Student: The target is an AraC-type arabinose-binding/dimerisation domain-containing protein from Actinomycetes: MAQERSEQQALSEGSEVHSEPGQSPEVVTAGAVDQGRDAGTTGATATRVPLTDRAASRGGKPGAAAVLDGPRVKVVSFEFAAGDVLADHAARHPVLIQVIRGRVDFTLPDGPIELGPGELLHLEPMLRHAVRAIEPTTLTVTMLLPEA

The starting design is a 70-residue minibinder: NKYRELWAIFLVFAGDKESYERVYKIFKEMLKNLEEEYKKRGRYKEDIEMVKRYIKYLEKLLKEVEEEEQ

The predicted pose of the binder on its target:
Amino acid sequence: MAQERSEQQALSEGSEVHSEPGQSPEVVTAGAVDQGRDAGTTGATATRVPLTDRAASRGGKPGAAAVLDGPRVKVVSFEFAAGDVLADHAARHPVLIQVIRGRVDFTLPDGPIELGPGELLHLEPMLRHAVRAIEPTTLTVTMLLPEA
Amino acid sequence: NKYRELWAIFLVFAGDKESYERVYKIFKEMLKNLEEEYKKRGRYKEDIEMVKRYIKYLEKLLKEVEEEEQ
């Protein structure tokens, strides 16, 4: 009883440190669903990843959370309040940028473009950019990593 | 929470060797603290494994950045 309660409290505290319930990647396919005859070459998992409300805006800057962290693919979700700025920067690897909700001005070397839901922006490595939210915005950055 | 935000920012911002070395030291210290808590109370096992993966990735990036500066 006391041991179980202490463990439950520790799990609750760990959940607050990591993420809220339902915010961690969830494996939704594994095991015997698709084993096929091909030995050892078939992937085994599918993972559901919640993207929204994973972090909070603070002091004119978006909140950021790594929401998927795989060896070949990593995803960071940003939550912007209107007017928040993610300052000029570049990513080391190619990235895909998507607005899940909201709208941003996306500053590129040749000037700003507007980006909203239903659009995808691909950036080559080391291309400088900055982001300003026009309205409250959830924006994802998907990093594409080479093989080890 | 604090290490997760640091990791997310680190992933998005390309840095130089000095900045990667600072982040590496921060995560090494966090790992030490998490391991001490695990020893005492059995907490944070998933956090420990996550931070170990972050450190391994940082070691790879540091090697790459050092080679570029050659």

Where do they meet?

Tutor: The binder's first helix lies across the target's strands and neighbouring loops, touching target Ala64, Val76, Phe78, Leu86 and His89. The binder loop after it meets target Ala90 and Arg92, and the other two helices also reach that arginine. All structures and outcomes here come from prediction, not measurement.

Student: The first trial combines Phe13Tyr and Tyr20Ile. Binder Phe13, in helix 1, touches target Leu86 and His89; Tyr20, in helix 2, hydrogen-bonds to target Arg92. Can I order this without worrying about losing binding?

Tutor: Yes, predicted binding holds steady. The binder shifts: Tyr13 keeps target His89, Ile20 only grazes target Arg92, and the loop loses contacts. Binder Val65 now meets that arginine, perhaps compensating. The start remains the best design so far.

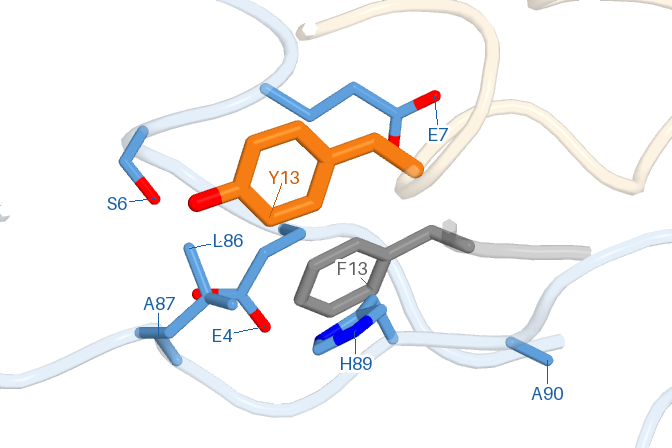
Phe13Tyr, with the old side chain gray, the new one orange, and target residues including Leu86 and His89 blue. Throughout, dashed lines are the polar contacts of just the one model drawn; the description keeps to bonds found in a majority of the models.

Student: Binder Ile9, in helix 1, touches target Ala64. How would Ile9Tyr change the interaction?

Tutor: It is predicted to strengthen it. Tyr9 keeps that contact, reaches target Ala10, Phe78 and Leu86, and hydrogen-bonds to the backbone of target Pro62. Binder Glu5 also gains a bond to target Ala64's backbone. The ring probably covers a hydrophobic patch while placing its hydroxyl beside a polar partner. Tyr9 is carried forward.

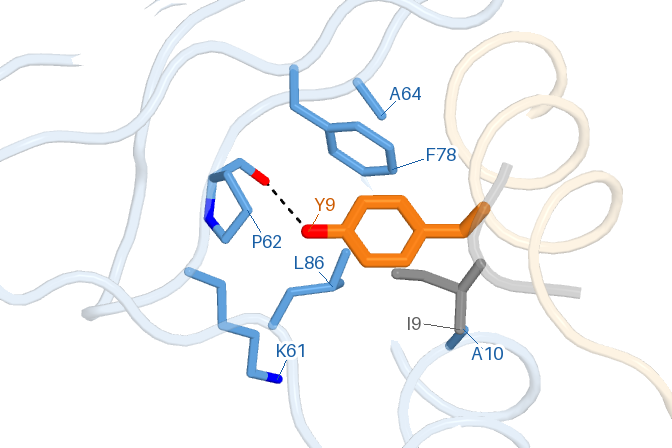
Ile9Tyr beside target Pro62, Ala64, Phe78 and Leu86.

Student: Tyr9Val replaces that ring, and Asp16Pro replaces a loop residue hydrogen-bonded to target Gln3. Should the pair be considered a gain-of-binding variant?

Tutor: No, predicted binding falls sharply, and no reliable pose emerges. Valine lacks tyrosine's reach and proline may distort the loop, but their effects can't be separated.

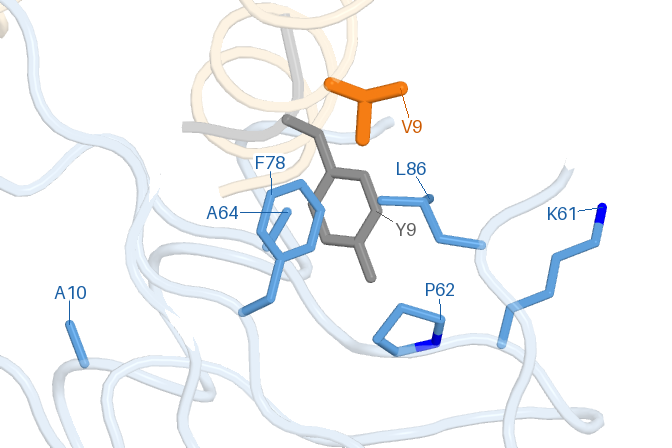
Tyr9Val beside target Pro62, Phe78 and Leu86.

Student: Binder Val12, in helix 1, sits against target Val76, Phe78 and Val141. Can I order Val12Ile without risking binding?

Tutor: No, binding is expected to drop. Ile12 keeps those partners and adds target Leu86 and His89, so contacts alone don't explain it. The space may be too tight for another methyl group.

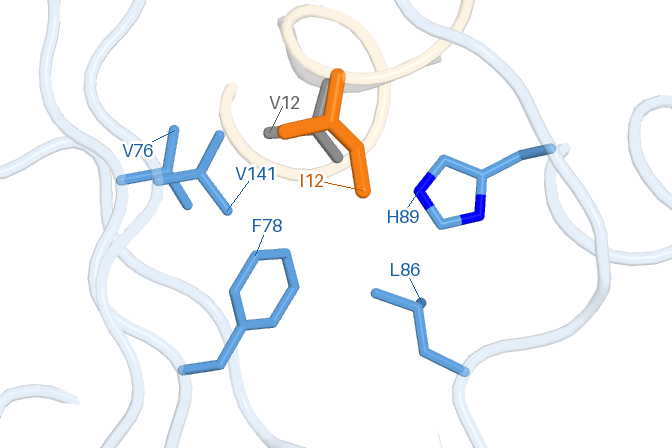
Val12Ile among target Val76, Phe78, His89 and Val141.

Student: How would Val12Leu at that spot change the interaction, together with Leu61Met? Binder Leu61, in helix 3, just brushes target Arg92 and His93.

Tutor: It would weaken it, by prediction. The binder shifts, Leu12 loses target Val76, and Met61 stays peripheral. Binder Tyr57 gains a hydrogen bond to target His93, while Glu5 loses its bond to target Ala64. Crowding at position 12 is plausible, though not isolated here.

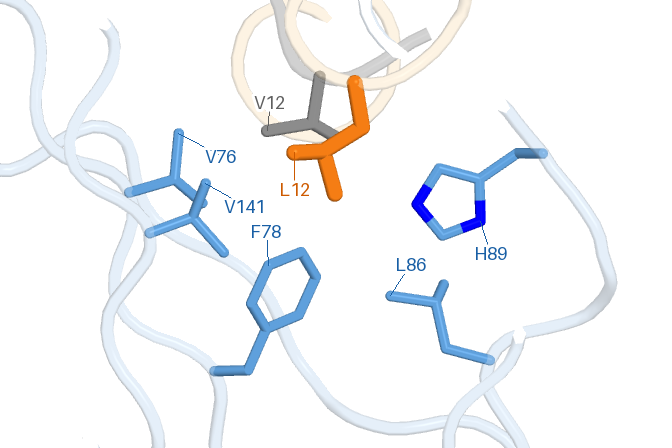
Val12Leu among target Val76, Phe78 and Val141.

Student: Binder Ala8, in helix 1, rests on target Ala64, Ala65 and Ala66. Does Ala8Lys count as a gain of binding?

Tutor: No, it brings a large predicted loss, with no dependable placement. Alanine lets the helix lie close to that strand, which probably leaves no room for a long, charged side chain.

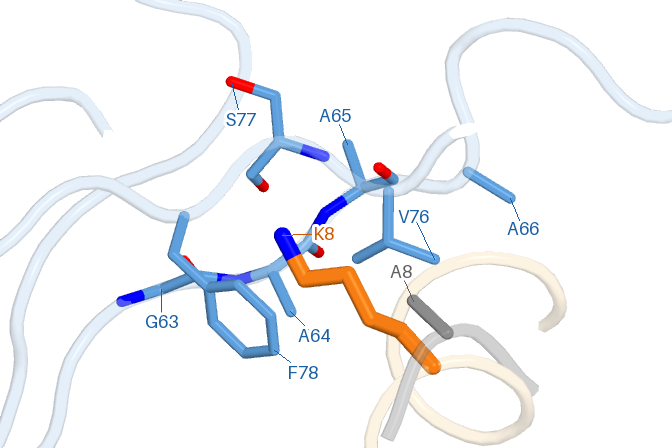
Ala8Lys, laid onto the earlier design's pose, by target Ala64, Ala65 and Ala66.

Student: Binder Tyr9 still spans the target's Phe78 and Leu86 patch and bonds to its Pro62 backbone. Is Tyr9Met safe to order?

Tutor: No, computed binding drops. Met9 touches only target Ala64, and binder Glu5 loses its bond there. Being hydrophobic seems insufficient without the ring and hydroxyl.

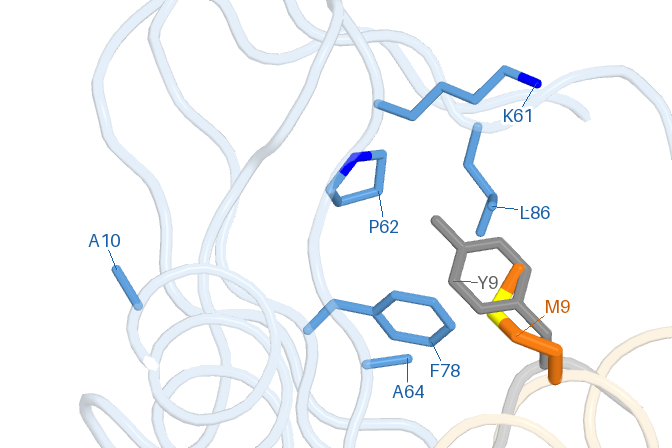
Tyr9Met beside target Pro62, Ala64 and Phe78.

Student: Binder Leu6, in helix 1, touches target Leu11, and binder Tyr20 leans on and bonds to target Arg92. What would Leu6Pro with Tyr20Leu do to the interaction?

Tutor: It would greatly weaken it in the model, leaving the pose uncertain. Proline may break the main binding helix, and leucine cannot supply tyrosine's hydrogen bond; either could contribute.

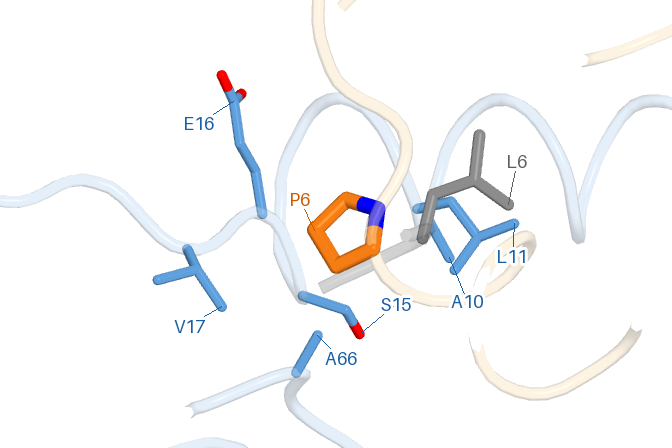
Leu6Pro near target Ala10, Leu11 and Val17.

Student: Binder Phe13 now touches target Ser6, Leu86 and His89. Should Phe13Tyr alone be considered a gain-of-binding variant?

Tutor: No, its predicted effect is neutral. The pose moves, and Tyr13 retains target Leu86 and His89. The shared ring apparently does the work. The best design so far keeps Phe13.

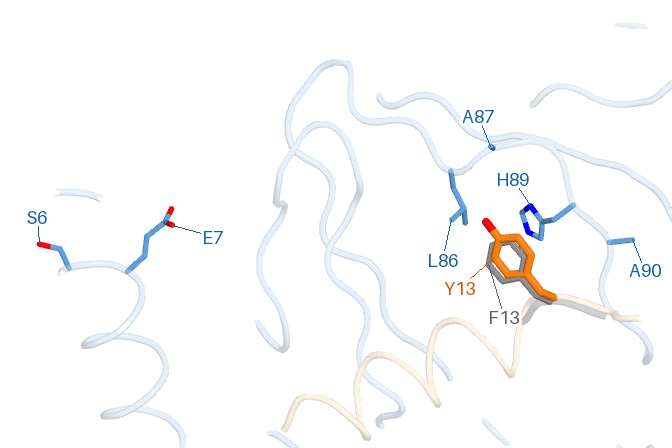
Phe13Tyr near target Ser6, Leu86 and His89.

Student: Binder Ala14, in the loop, shares a backbone hydrogen bond with target Ala90 and touches target Ala91, Arg92 and Met126. Binder Tyr57, in helix 3, touches target Lys74. Can I order Ala14Ile with Tyr57Arg without losing binding?

Tutor: No, binding is predicted to fall. Ile14 contacts only target Ala90, and binder Tyr20 loses its bond to target Arg92, although Arg57 forms a salt bridge with target Asp69. A branched hydrophobic residue may fit the loop poorly, but either mutation could be responsible.

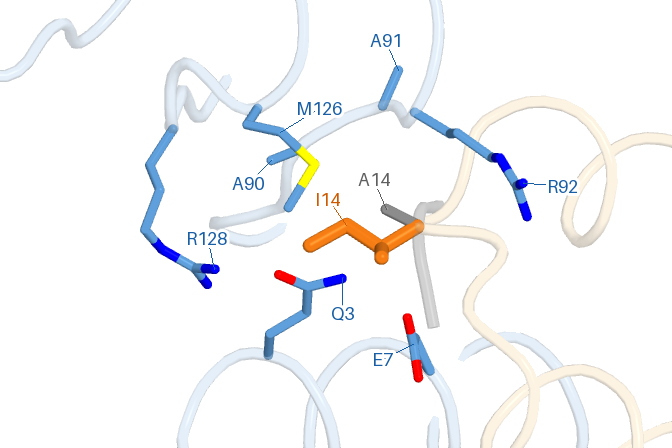
Ala14Ile near target Ala90, Ala91, Arg92 and Met126.

Student: How would Ala14Ser alone change the interaction with those same target loops?

Tutor: It is expected to strengthen it. Ser14 keeps the bond to target Ala90 and adds one to target Arg92's backbone. Binder Gly15 switches its bond from that arginine to target Ala90, and binder Leu61 replaces Tyr20 against the arginine. A small hydroxyl probably suits this exposed backbone. Ser14 joins Tyr9 in the best design so far.

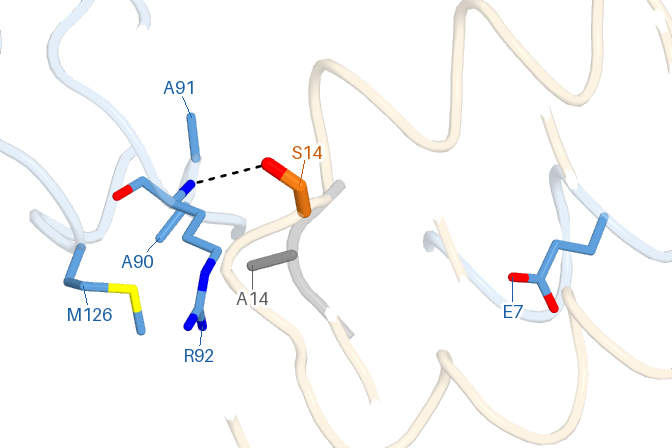
Ala14Ser near target Ala90, Ala91 and Arg92.

Student: Binder Val12 now contacts target Val76, Phe78, His89 and Val141, while binder Arg22, in helix 2, forms salt bridges with target Glu4 and Glu7. Is Val12Leu with Arg22Asn a gain-of-binding variant?

Tutor: No, modelled binding is far weaker, without a trustworthy pose. That fits crowding at position 12, though losing arginine's charge may matter too.

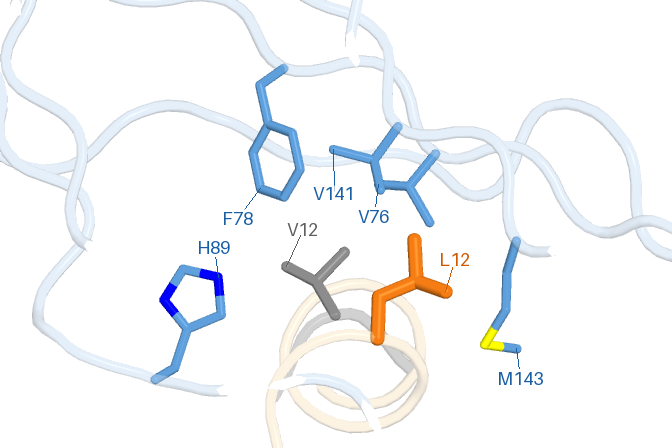
Val12Leu among target Val76, Phe78, His89 and Val141.

Student: Binder Glu5, in helix 1, touches target Ala64 and bonds to its backbone. Can I order Glu5Val without worry?

Tutor: No, a steep drop in binding is predicted. Val5 hardly reaches target Ala64, and the binder shifts, separating its Tyr9 from target Leu86 and breaking its Gly15 bond to target Ala90. Glutamate probably anchors this end of the helix through polar contacts valine cannot make.

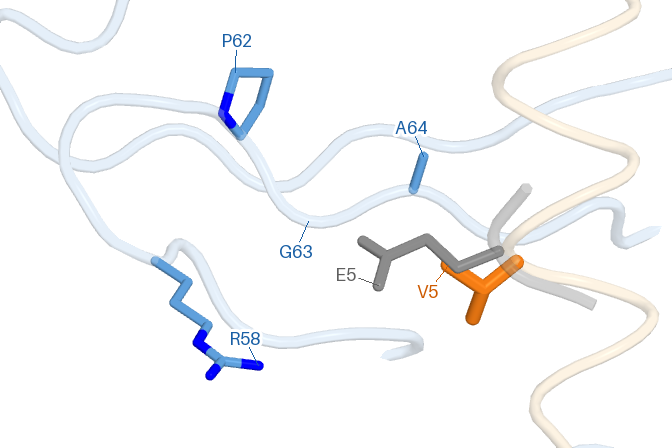
Glu5Val near target Arg58, Pro62 and Ala64.

Student: Binder Tyr3, in helix 1, touches target Val17, and binder Ser14 bonds to target Ala90 and Arg92. How would Tyr3Leu with Ser14Gln change the interaction?

Tutor: It would strengthen it, according to the prediction. Leu3 has no consistent target contact. Gln14 gives up serine's bonds and lies against target Arg92, while binder Asp16 gains contact with target His89 and a bond to target Ala90's backbone. The loop may seat better, but neither mutation can take sole credit. Both are carried forward.

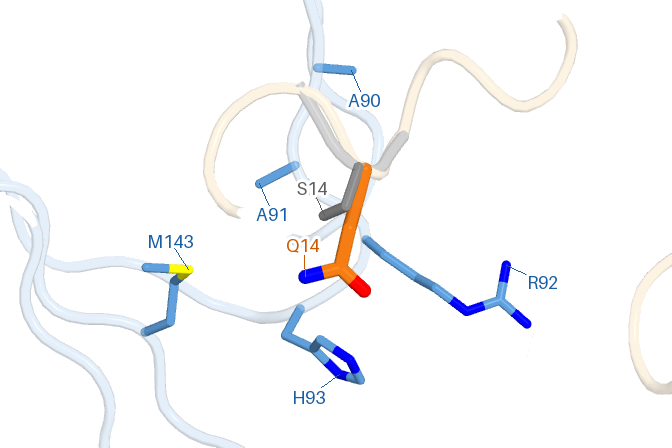
Ser14Gln near target Ala90, Arg92 and His93.

Student: Binder Tyr9 holds target Pro62, Ala64, Phe78 and Leu86, whereas binder Tyr57 now only skims target Lys74, His93 and Leu145. Should Tyr9Ser with Tyr57Gln be considered a gain?

Tutor: No, predicted binding drops heavily, and no convincing complex forms. Losing the ring at position 9 is the likelier cause, given the other replacements there, though this pair doesn't isolate it.

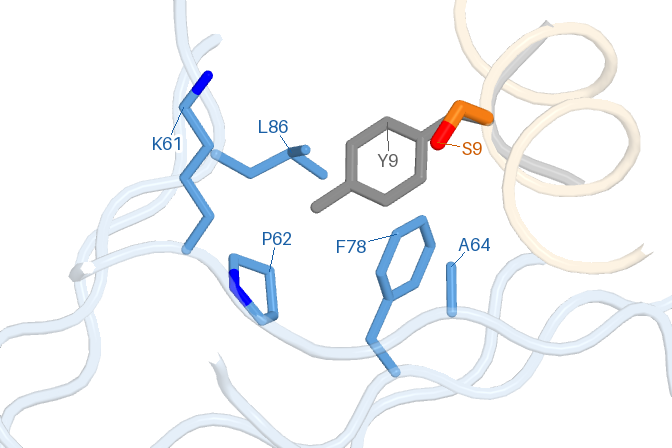
Tyr9Ser beside target Pro62, Ala64, Phe78 and Leu86.

Student: Binder Val12 still nestles among target Val76, Phe78, His89 and Val141. Can I order Val12Trp without losing binding?

Tutor: No, binding is expected to be far weaker, and the pose is unresolved. Tryptophan probably overfills a pocket where even isoleucine fares worse than valine.

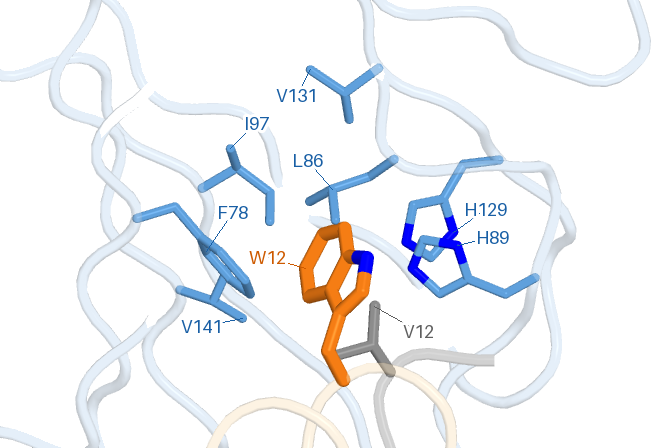
Val12Trp among target Phe78, Leu86, His89 and Val141.

Student: Which design ranks best overall?

Tutor: The one carrying Tyr3Leu, Ile9Tyr and Ala14Gln, whose confidently predicted interface ranks far above the start: NKLRELWAYFLVFQGDKESYERVYKIFKEMLKNLEEEYKKRGRYKEDIEMVKRYIKYLEKLLKEVEEEEQ

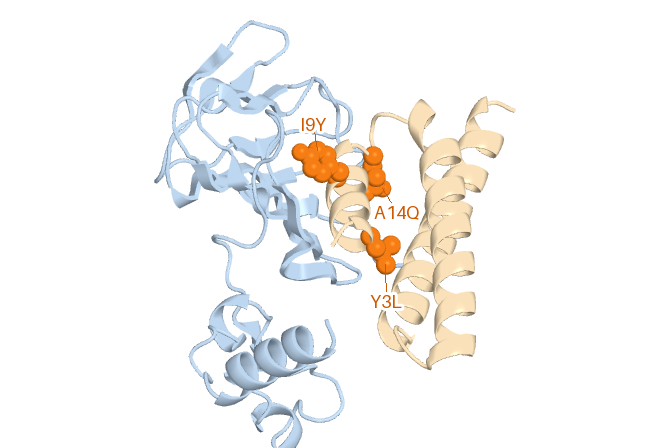
The final complex, target pale blue and binder pale orange, with side chains that differ from the start as orange spheres.

Student: What does this target want from a binder?

Tutor: The predictions favor a closely fitted first helix. On the binder, that means glutamate at 5 for target Arg58 and Ala64, a tiny alanine at 8 against the strand, tyrosine at 9 to cover target Phe78 and Leu86 while bonding to backbone, a compact valine at 12, and an aromatic ring at 13. Binder Trp7 and Leu11 also make contacts, but no trial varies them.

In the binder's loop, they favor a polar residue at 14, either serine or, alongside Leu3, glutamine, with Gly15 and Asp16 bonding to target Ala90. Binder Glu64 and Glu68 offer negative charge to target Arg92, though their contribution is untested. The predictions argue against enlarging positions 8 or 12, replacing Tyr9 or putting valine at 5, and, less certainly, against proline within the first helix.